User: How does this 63-residue minibinder sit on its target, a DUF551 domain-containing protein from Agaricineae?

Target, possibly one domain of the protein: MVYKAAGYKLSVAQAQAWIKQATGKECPGPDIPDVLKRILKDANINWLAICGTSYEGKDTILVVRHQGEDRNSTMENCIPANERPQDKKAKGIFLEMSGLKDEEVEWVTIPDPYGDLNPWWIG

Starting design: VSALKDPKTRRLYRKVVELVRRNPPARGIPLDIISHLRSAHRREGMPVPDYEEVARAIRRDAQ

Structure prediction before any mutation:
């Protein structure tokens, strides 16, 4: 059993570009998750969440569409969550808002051993 | 990090330390945790630690 999150993978640079477009300000890598969460909150968007994590050895920002415990997954064998039609619709809105291009984002599923903390990070 | 005074932030920090102790991260401390703790320092008017300073404090306390 493992907590997992699925959504659109961004590099640090892509997330920084989004923030620069949205706020006009530069954002250091370590501040990205909190700044993006505020951008979404200020826009009254509750159908996306932000997860700042590590993926394939790189600092990664995941724009989360769905997340939760999966009793059939492990850290070593995480079962992919499928991108649904409503996720693709949300992607279109997200791309327009962020200024990112479709070919720059990839749908991924990431196991998250710290998922128990997600409710505390909404603040 | 130990200088932060907000009770909610201190409670979160202790939960982070506990999770790291039980499940040492293979790939470093997640950016969500770093970002939140840096923002907490900023809110309390404290010097803002960088990634490595926060990560080191967490790992030290998780021992």
């Amino acid at each position: 059993m493992v907590y997992k999150a699925a959504g659109y993978k961004l590099s640090v640079a892509q997330a920084q570009a989004w923030i620069k477009q949205a706020t006009g300000k530069e954002c250091p890598g370590p501040d990205i998750p909190d700044v993006l969460k505020r951008i979404l909150k200020d826009a009254n968007i509750n159908w996306l969440a932000i997860c700042g994590t590590s993926y394939e050895g790189k600092d990664t920002i995941l724009v989360v569409r769905h997340q939760g415990e999966d009793r059939n997954s492990t850290m070593e064998n995480c079962i992919p969550a499928n991108e649904r039609p409503q996720d693709k619709k949300a992607k279109g809105i997200f791309l327009e808002m962020s200024g990112l291009k479709d070919e720059e984002v990839e749908w991924v599923t990431i196991p998250d051993p710290y998922g128990d903390l997600n409710p505390w990070w909404i603040g | 990090v130990s200088a932060l005074k907000d009770p909610k932030t201190r409670r979160l920090y202790r939960k982070v330390v506990e999770l790291v102790r039980r499940n040492p991260p293979a790939r470093g401390i997640p950016l969500d945790i770093i970002s939140h703790l840096r923002s907490a320092h900023r809110r309390e008017g404290m010097p803002v630690p960088d990634y490595e300073e926060v990560a080191r404090a967490i790992r030290r306390d998780a021992q």

Model: Every structure and binding outcome here comes from computed predictions, not measurement. The binder's first helix lies against target Y114, L117, W120 and W121, a hydrophobic patch. In its second helix, L31 and D32 form backbone hydrogen bonds with target G52, while S35, R38, S39 and R42 meet the acidic stretch around target D31 and D34. This design is the initial running best.

User: What do R38K and R42F do?

Model: They are predicted to impair binding. Both arginines form salt bridges with target D31; lysine keeps the charge with less reach, while phenylalanine loses it. Weaker charge pairing is plausible, but the variant cannot be placed reliably.

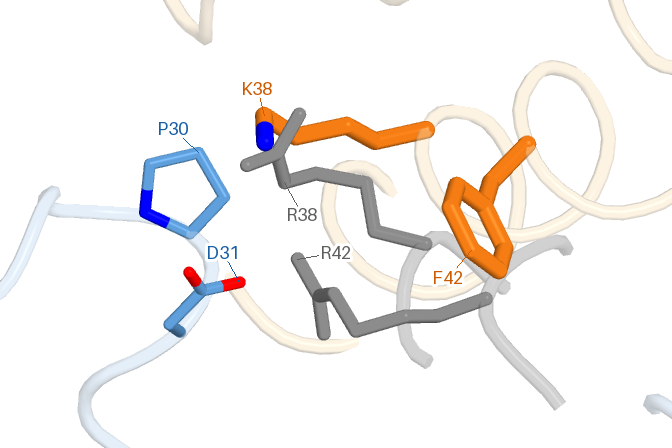
R38K and R42F appear near target P30 and D31, with old side chains gray, new ones orange and target residues blue. Dashes in these pictures mark polar contacts in a single prediction; the description keeps to bonds found in a majority of the models.

User: And L19I with S35D?

Model: The predicted effect is negative, with no dependable pose. Binder L19 rests on target Y114 and L117, and binder S35 hydrogen-bonds to the backbone of target P30, D31 and D34. Aspartate may be repelled by that acidic stretch.

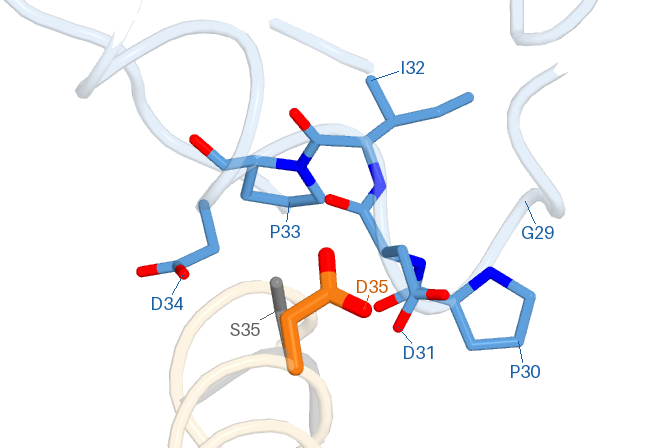
S35D is overlaid on the earlier pose beside target P30, D31 and D34.

User: What about K8Q, L19A and N23E?

Model: This variant is predicted to diminish binding. In the running best, K8 leans on target W120, L19 covers the hydrophobic patch, and loop residue N23 grazes target Y114. The new placement is uncertain, leaving the cause unclear.

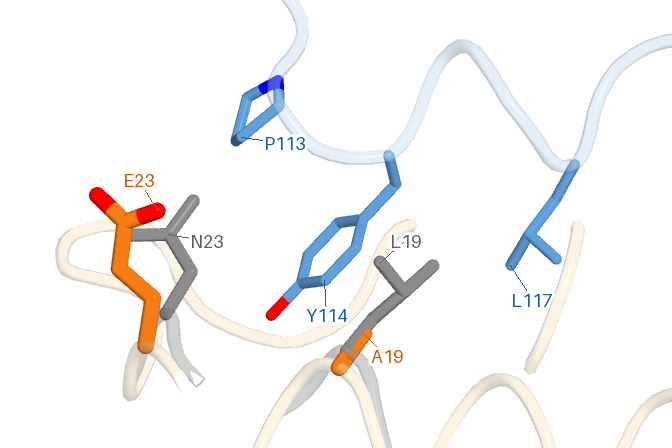
L19A and N23E are overlaid on the earlier pose near target P113, Y114 and L117.

User: How do L19I, D32N and H41M fare?

Model: They are predicted to destabilize the complex, and no clear pose emerges. Asparagine cannot keep binder D32's salt bridge to target K37, which may matter. However, L19I also reshapes a packing residue, while binder H41 has no steady contact to lose.

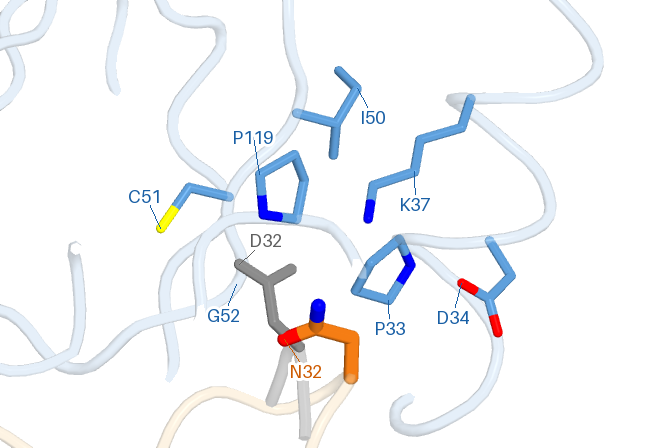
D32N is shown with target K37, C51 and G52.

User: What happens with R38V and R42D?

Model: The pair is predicted to impair binding. Neither replacement can form the arginines' salt bridges with target D31, and aspartate could repel it, although the variant's geometry is unresolved.

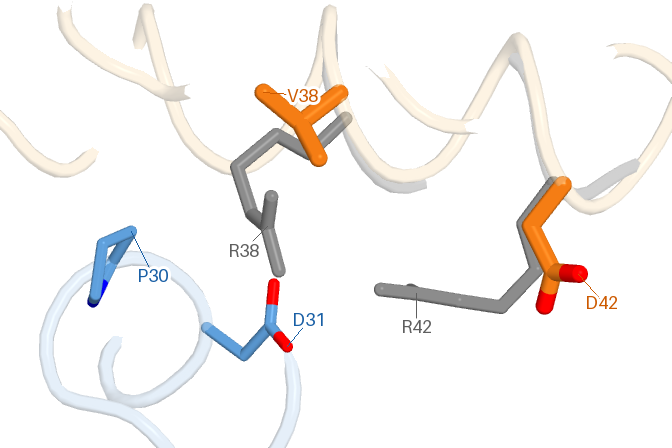
R38V and R42D are overlaid on the earlier pose beside target P30 and D31.

User: And P25A with R43F?

Model: The predicted effect is negative. Binder P25, in the loop, only brushes target Y114, and binder R43 has no lasting contact. With no trustworthy new pose, the contacts offer little explanation.

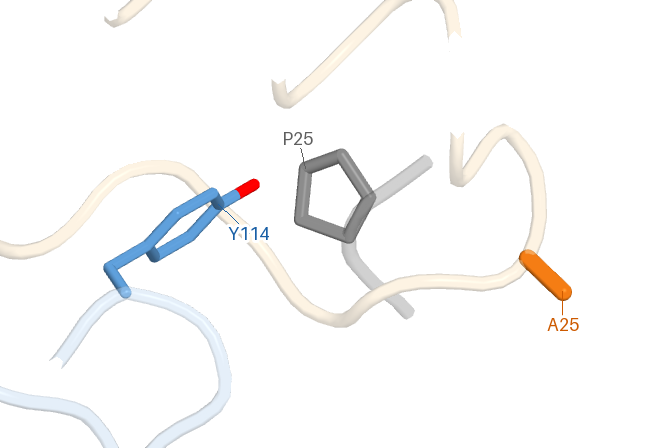
P25A is overlaid on the earlier pose near target Y114.

User: What do L12Y and L19A do?

Model: Together they are predicted to improve binding, giving a new running best. In the first helix, Y12 trades leucine's contact with target W121 for target L117 and I122, while A19 still reaches target Y114 and L117. Binder H36 also gains target P119, though binder V20 leaves target Y114. Pairing a larger side chain with a smaller one may seat the helix better.

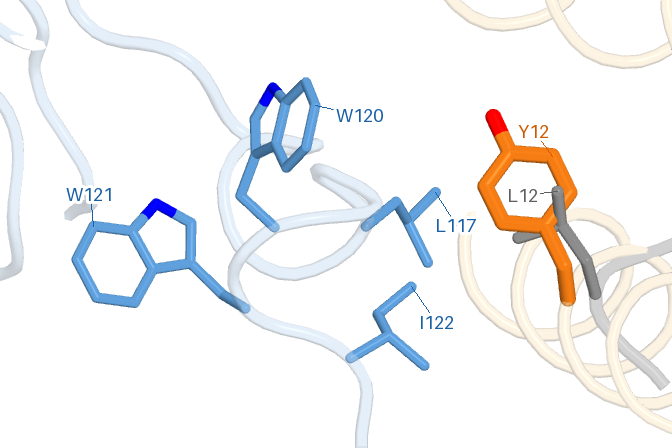
L12Y is shown among target L117, W120, W121 and I122.

User: From there, what about A26N, D32S and I34Y?

Model: They are predicted to boost binding greatly, and all carry forward. The pose shifts, and binder N26 hydrogen-bonds to the backbone of target G57, where alanine had no stable contact. Binder S32 gives up the salt bridge to target K37 but keeps the hydrogen bonds to target G52. Binder Y34 rests on target P30, which isoleucine only grazed. A newly anchored loop and an aromatic ring against proline could both contribute.

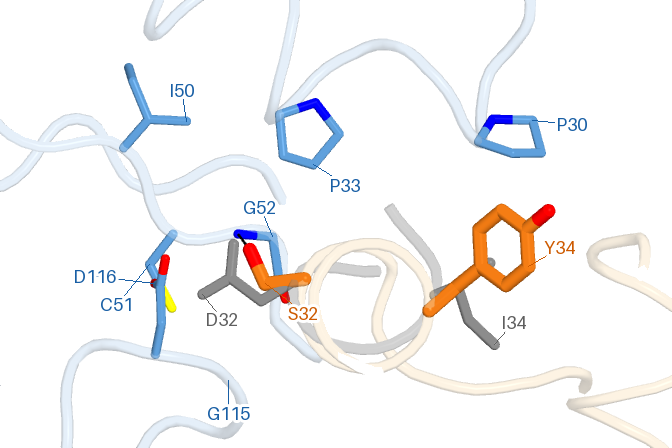
D32S and I34Y are shown with target P30, P33 and G52.

User: How about H36N, L37F and S39T?

Model: This variant is predicted to stabilize the complex and becomes the running best. Binder N36 sits against target W121, whereas histidine only skimmed target I122. Binder positions 37 and 39 lack steady contacts before and after, but V20 and P25 regain target Y114, so part of the benefit may be indirect.

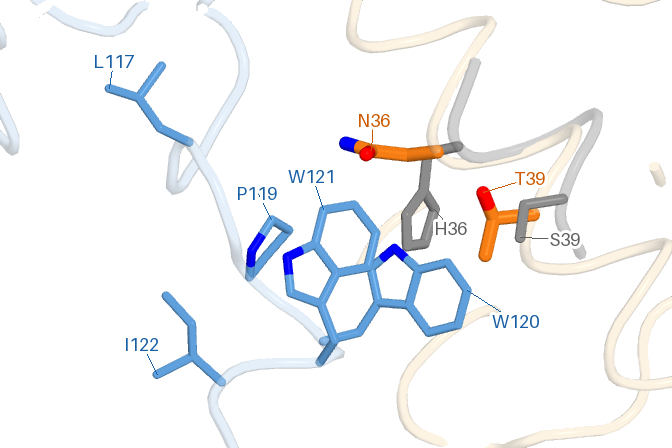
H36N and S39T are shown near target P119, W121 and I122.

User: What follows from N26A and T39S?

Model: They are predicted to diminish binding sharply. Binder A26 loses the hydrogen bonds to target G57, and neighboring P25 leaves target S54 and Y114. Binder position 39 stays disengaged, so a loosened loop seems the likelier cause.

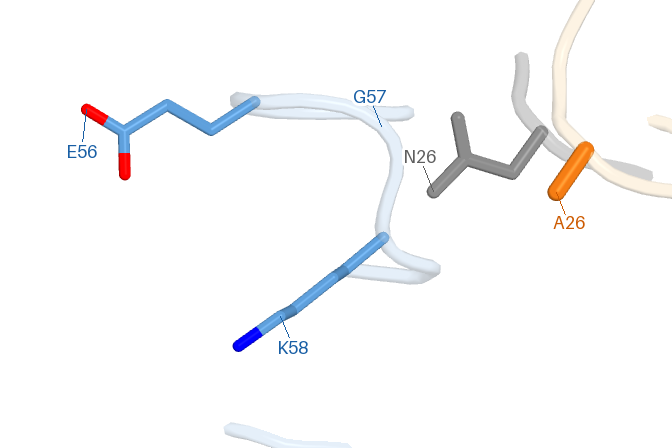
N26A is shown beside target E56, G57 and K58.

User: And V20W, R27Y and T39F?

Model: The predicted effect is strongly negative. Binder Y27 and F39 find new contacts with target G57 and I122, respectively, but W20 hardly reaches target Y114, where valine fitted. Binder N26 also loses its hydrogen bonds to target G57. The added bulk may displace the loop.

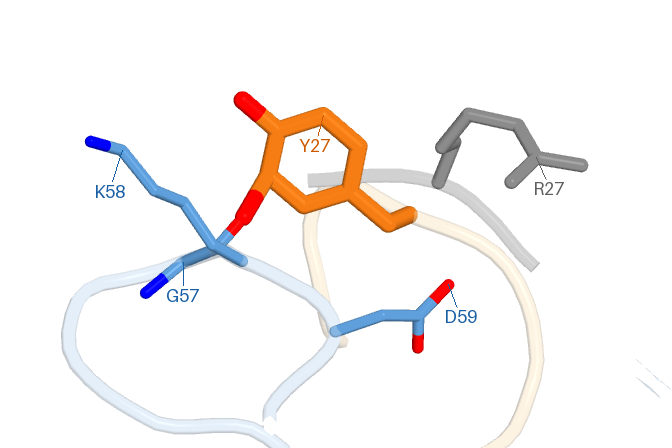
R27Y is shown beside target G57, K58 and D59.

User: What about R22Y, N26L and A40F?

Model: These are predicted to impair binding. Binder L26 keeps the packing and the backbone-to-backbone bond with target G57, but its side chain cannot hydrogen-bond as asparagine's does. That may explain the decline, since binder positions 22 and 40 still make no steady contact.

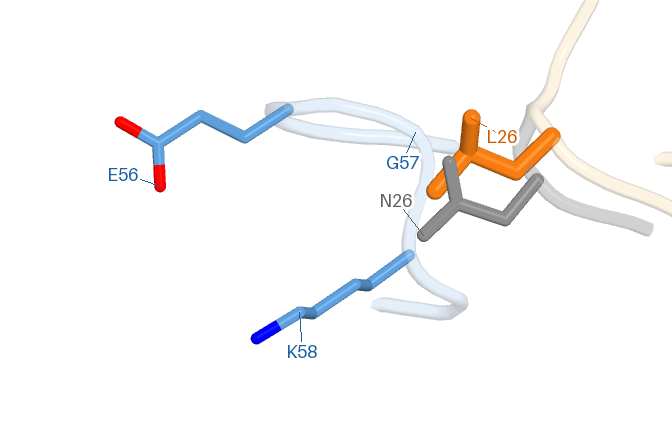
N26L is shown with target E56, G57 and K58.

User: How do Y12L, S32D and N36R compare?

Model: They are predicted to destabilize the complex markedly. Binder position 12 moves from target P119 to W121, and position 36 moves from target W121 to I122 and the L117 backbone. Binder D32 restores the salt bridge with target K37, yet binder V20 and P25 lose target Y114. The recovered charge pair apparently cannot offset the other changes.

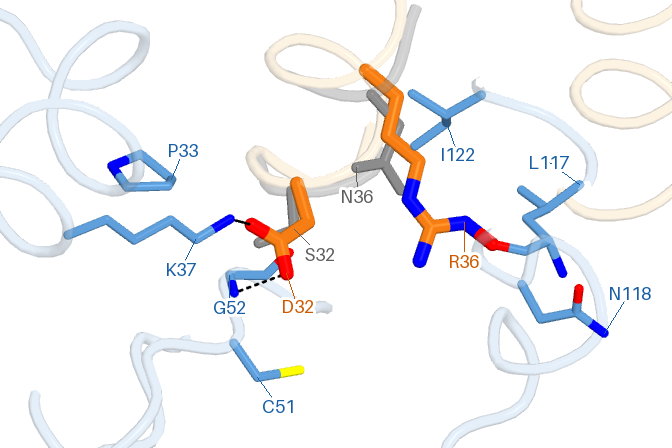
S32D and N36R are shown with target K37, G52, L117 and I122.

User: What do N26G, R38Y and Y51K do?

Model: The predicted effect is heavily negative, and the binder sits differently. Its G26 leaves target G57, and its Y38 meets target P30 instead of pairing with target D31 and D34. In the third helix, K51 swaps tyrosine's packing against target P30 for a salt bridge with target D59. Losing several anchors together probably permits the rearrangement.

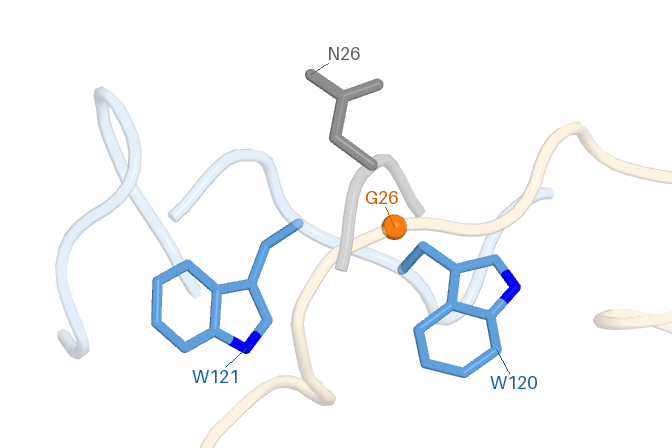
N26G is shown near target W120 and W121, with the old binder overlaid on the new pose.

User: And K8D, N26E and R38E?

Model: They are predicted to impair binding severely, leaving no reliable pose. Binder K8 has no steady contact in the running best, but glutamate at 26 cannot donate asparagine's side-chain hydrogen bond to target G57. At 38, it would probably repel target D31 and D34.

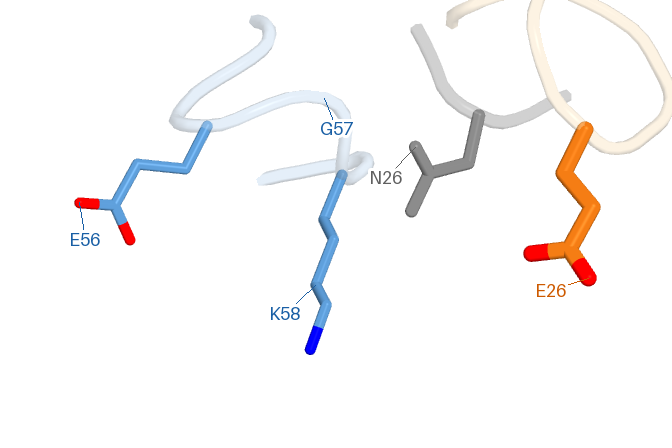
N26E is shown near target E56, G57 and K58.

User: What about K8I with N36K?

Model: This pair is predicted to diminish binding greatly. Of the two binder residues, only N36 has a steady partner, target W121. A long, charged side chain may fit poorly there, consistent with the N36R variant, but the new pose is too uncertain to tell.

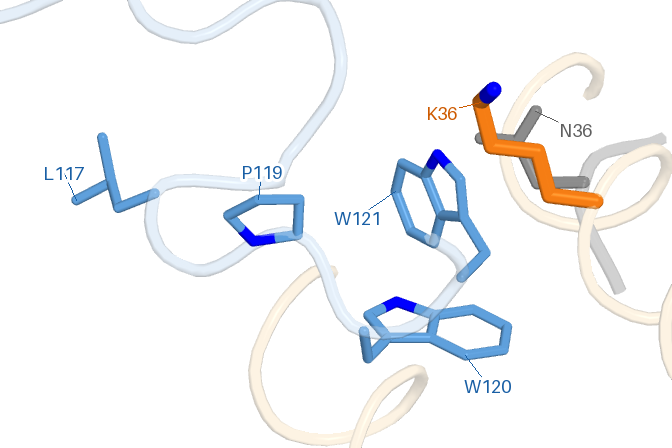
N36K is shown among target L117, P119, W120 and W121.

User: How do V20M, N23F and R38K fare?

Model: Predicted binding is essentially unchanged, so the running best stays. Binder M20 still meets target Y114, while F23 keeps asparagine's contacts with target P113 and Y114 and adds target M75. Binder K38 preserves the salt bridges to target D31 and D34, suggesting that either positive side chain can serve in this setting.

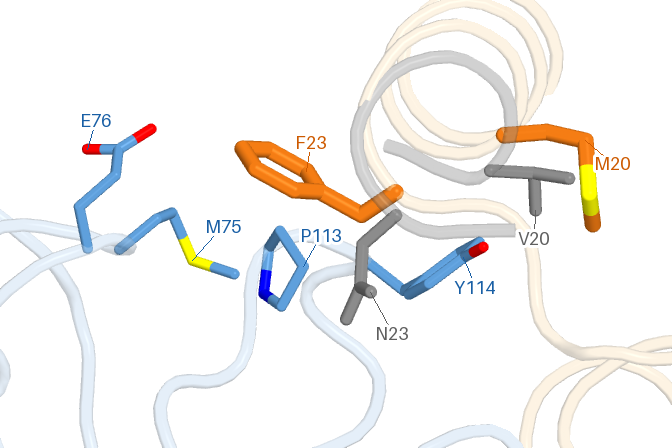
N23F and V20M are shown with target M75, P113 and Y114.

User: What happens with L31A, S35A and R43T?

Model: They are predicted to destabilize the complex substantially, and placement becomes uncertain. Binder L31 nestles against target G29 and P33, S35 hydrogen-bonds to target D34, and R43 merely brushes target W121. The alanines probably remove useful packing and a useful hydroxyl.

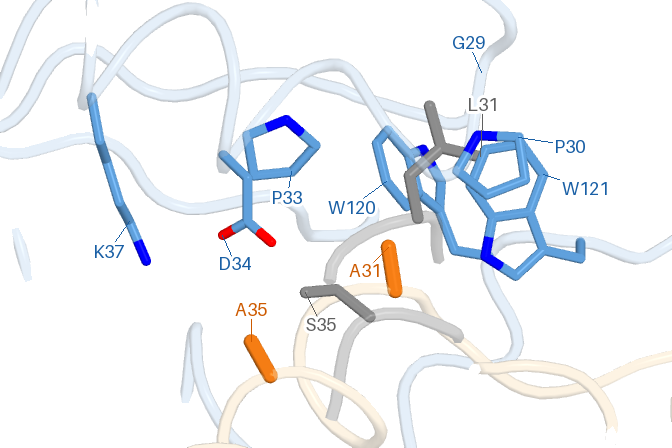
L31A and S35A are shown with target G29, P33 and D34.

User: And K8Y with P25I?

Model: The predicted effect is strongly negative. Binder position 8 remains disengaged, while I25 loses proline's contacts with target S54 and Y114. The pose shifts and binder N26 lets go of target G57, suggesting that proline's rigidity helps position the loop.

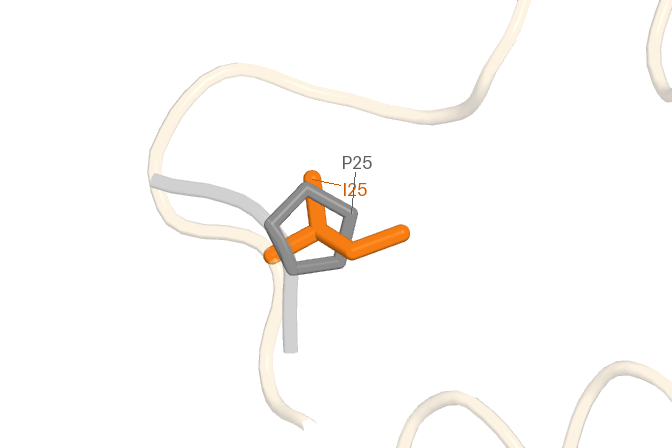
P25I is shown with the old binder overlaid on the new pose and no target residue close enough to draw.

User: Which design comes out best overall?

Model: It carries L12Y, L19A, A26N, D32S, I34Y, H36N, L37F and S39T. Its interface is confidently modelled, and its predicted binding is far better than the starting design's.

Final design: VSALKDPKTRRYYRKVVEAVRRNPPNRGIPLSIYSNFRTAHRREGMPVPDYEEVARAIRRDAQ

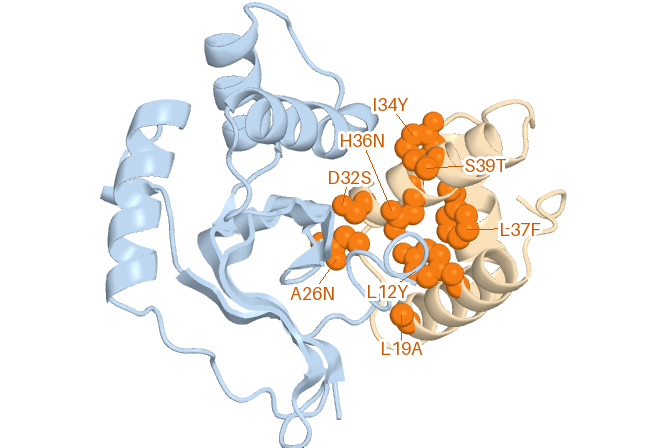
The whole final complex shows the target in pale blue and the binder in pale orange, with mutated side chains as orange spheres.

User: What does this target want from a binder?

Model: The predictions favor a firmly placed binder loop, with rigid P25 against target S54 and Y114, and the amide of N26 bonded to the backbone of target G57. Nonpolar binder residues A19, V20, P30 and I33 surround target Y114, binder N23 adds a backbone hydrogen bond there, and aromatic Y12 covers target P119.

Along the binder's second helix, they favor hydrophobic L31 against target G29 and P33, small polar S32 at target G52, and aromatic Y34 on target P30, joined by Y51 from the third helix. They also favor a hydroxyl at 35 for target D34, compact N36 against target W121, and a positive charge at 38 for target D31 and D34.

They disfavor acidic residues facing that acidic stretch, long positive side chains at 36, trimming 31 and 35 together, and replacing or crowding binder P25 and N26. Because every variant combines mutations, these individual preferences remain inferences.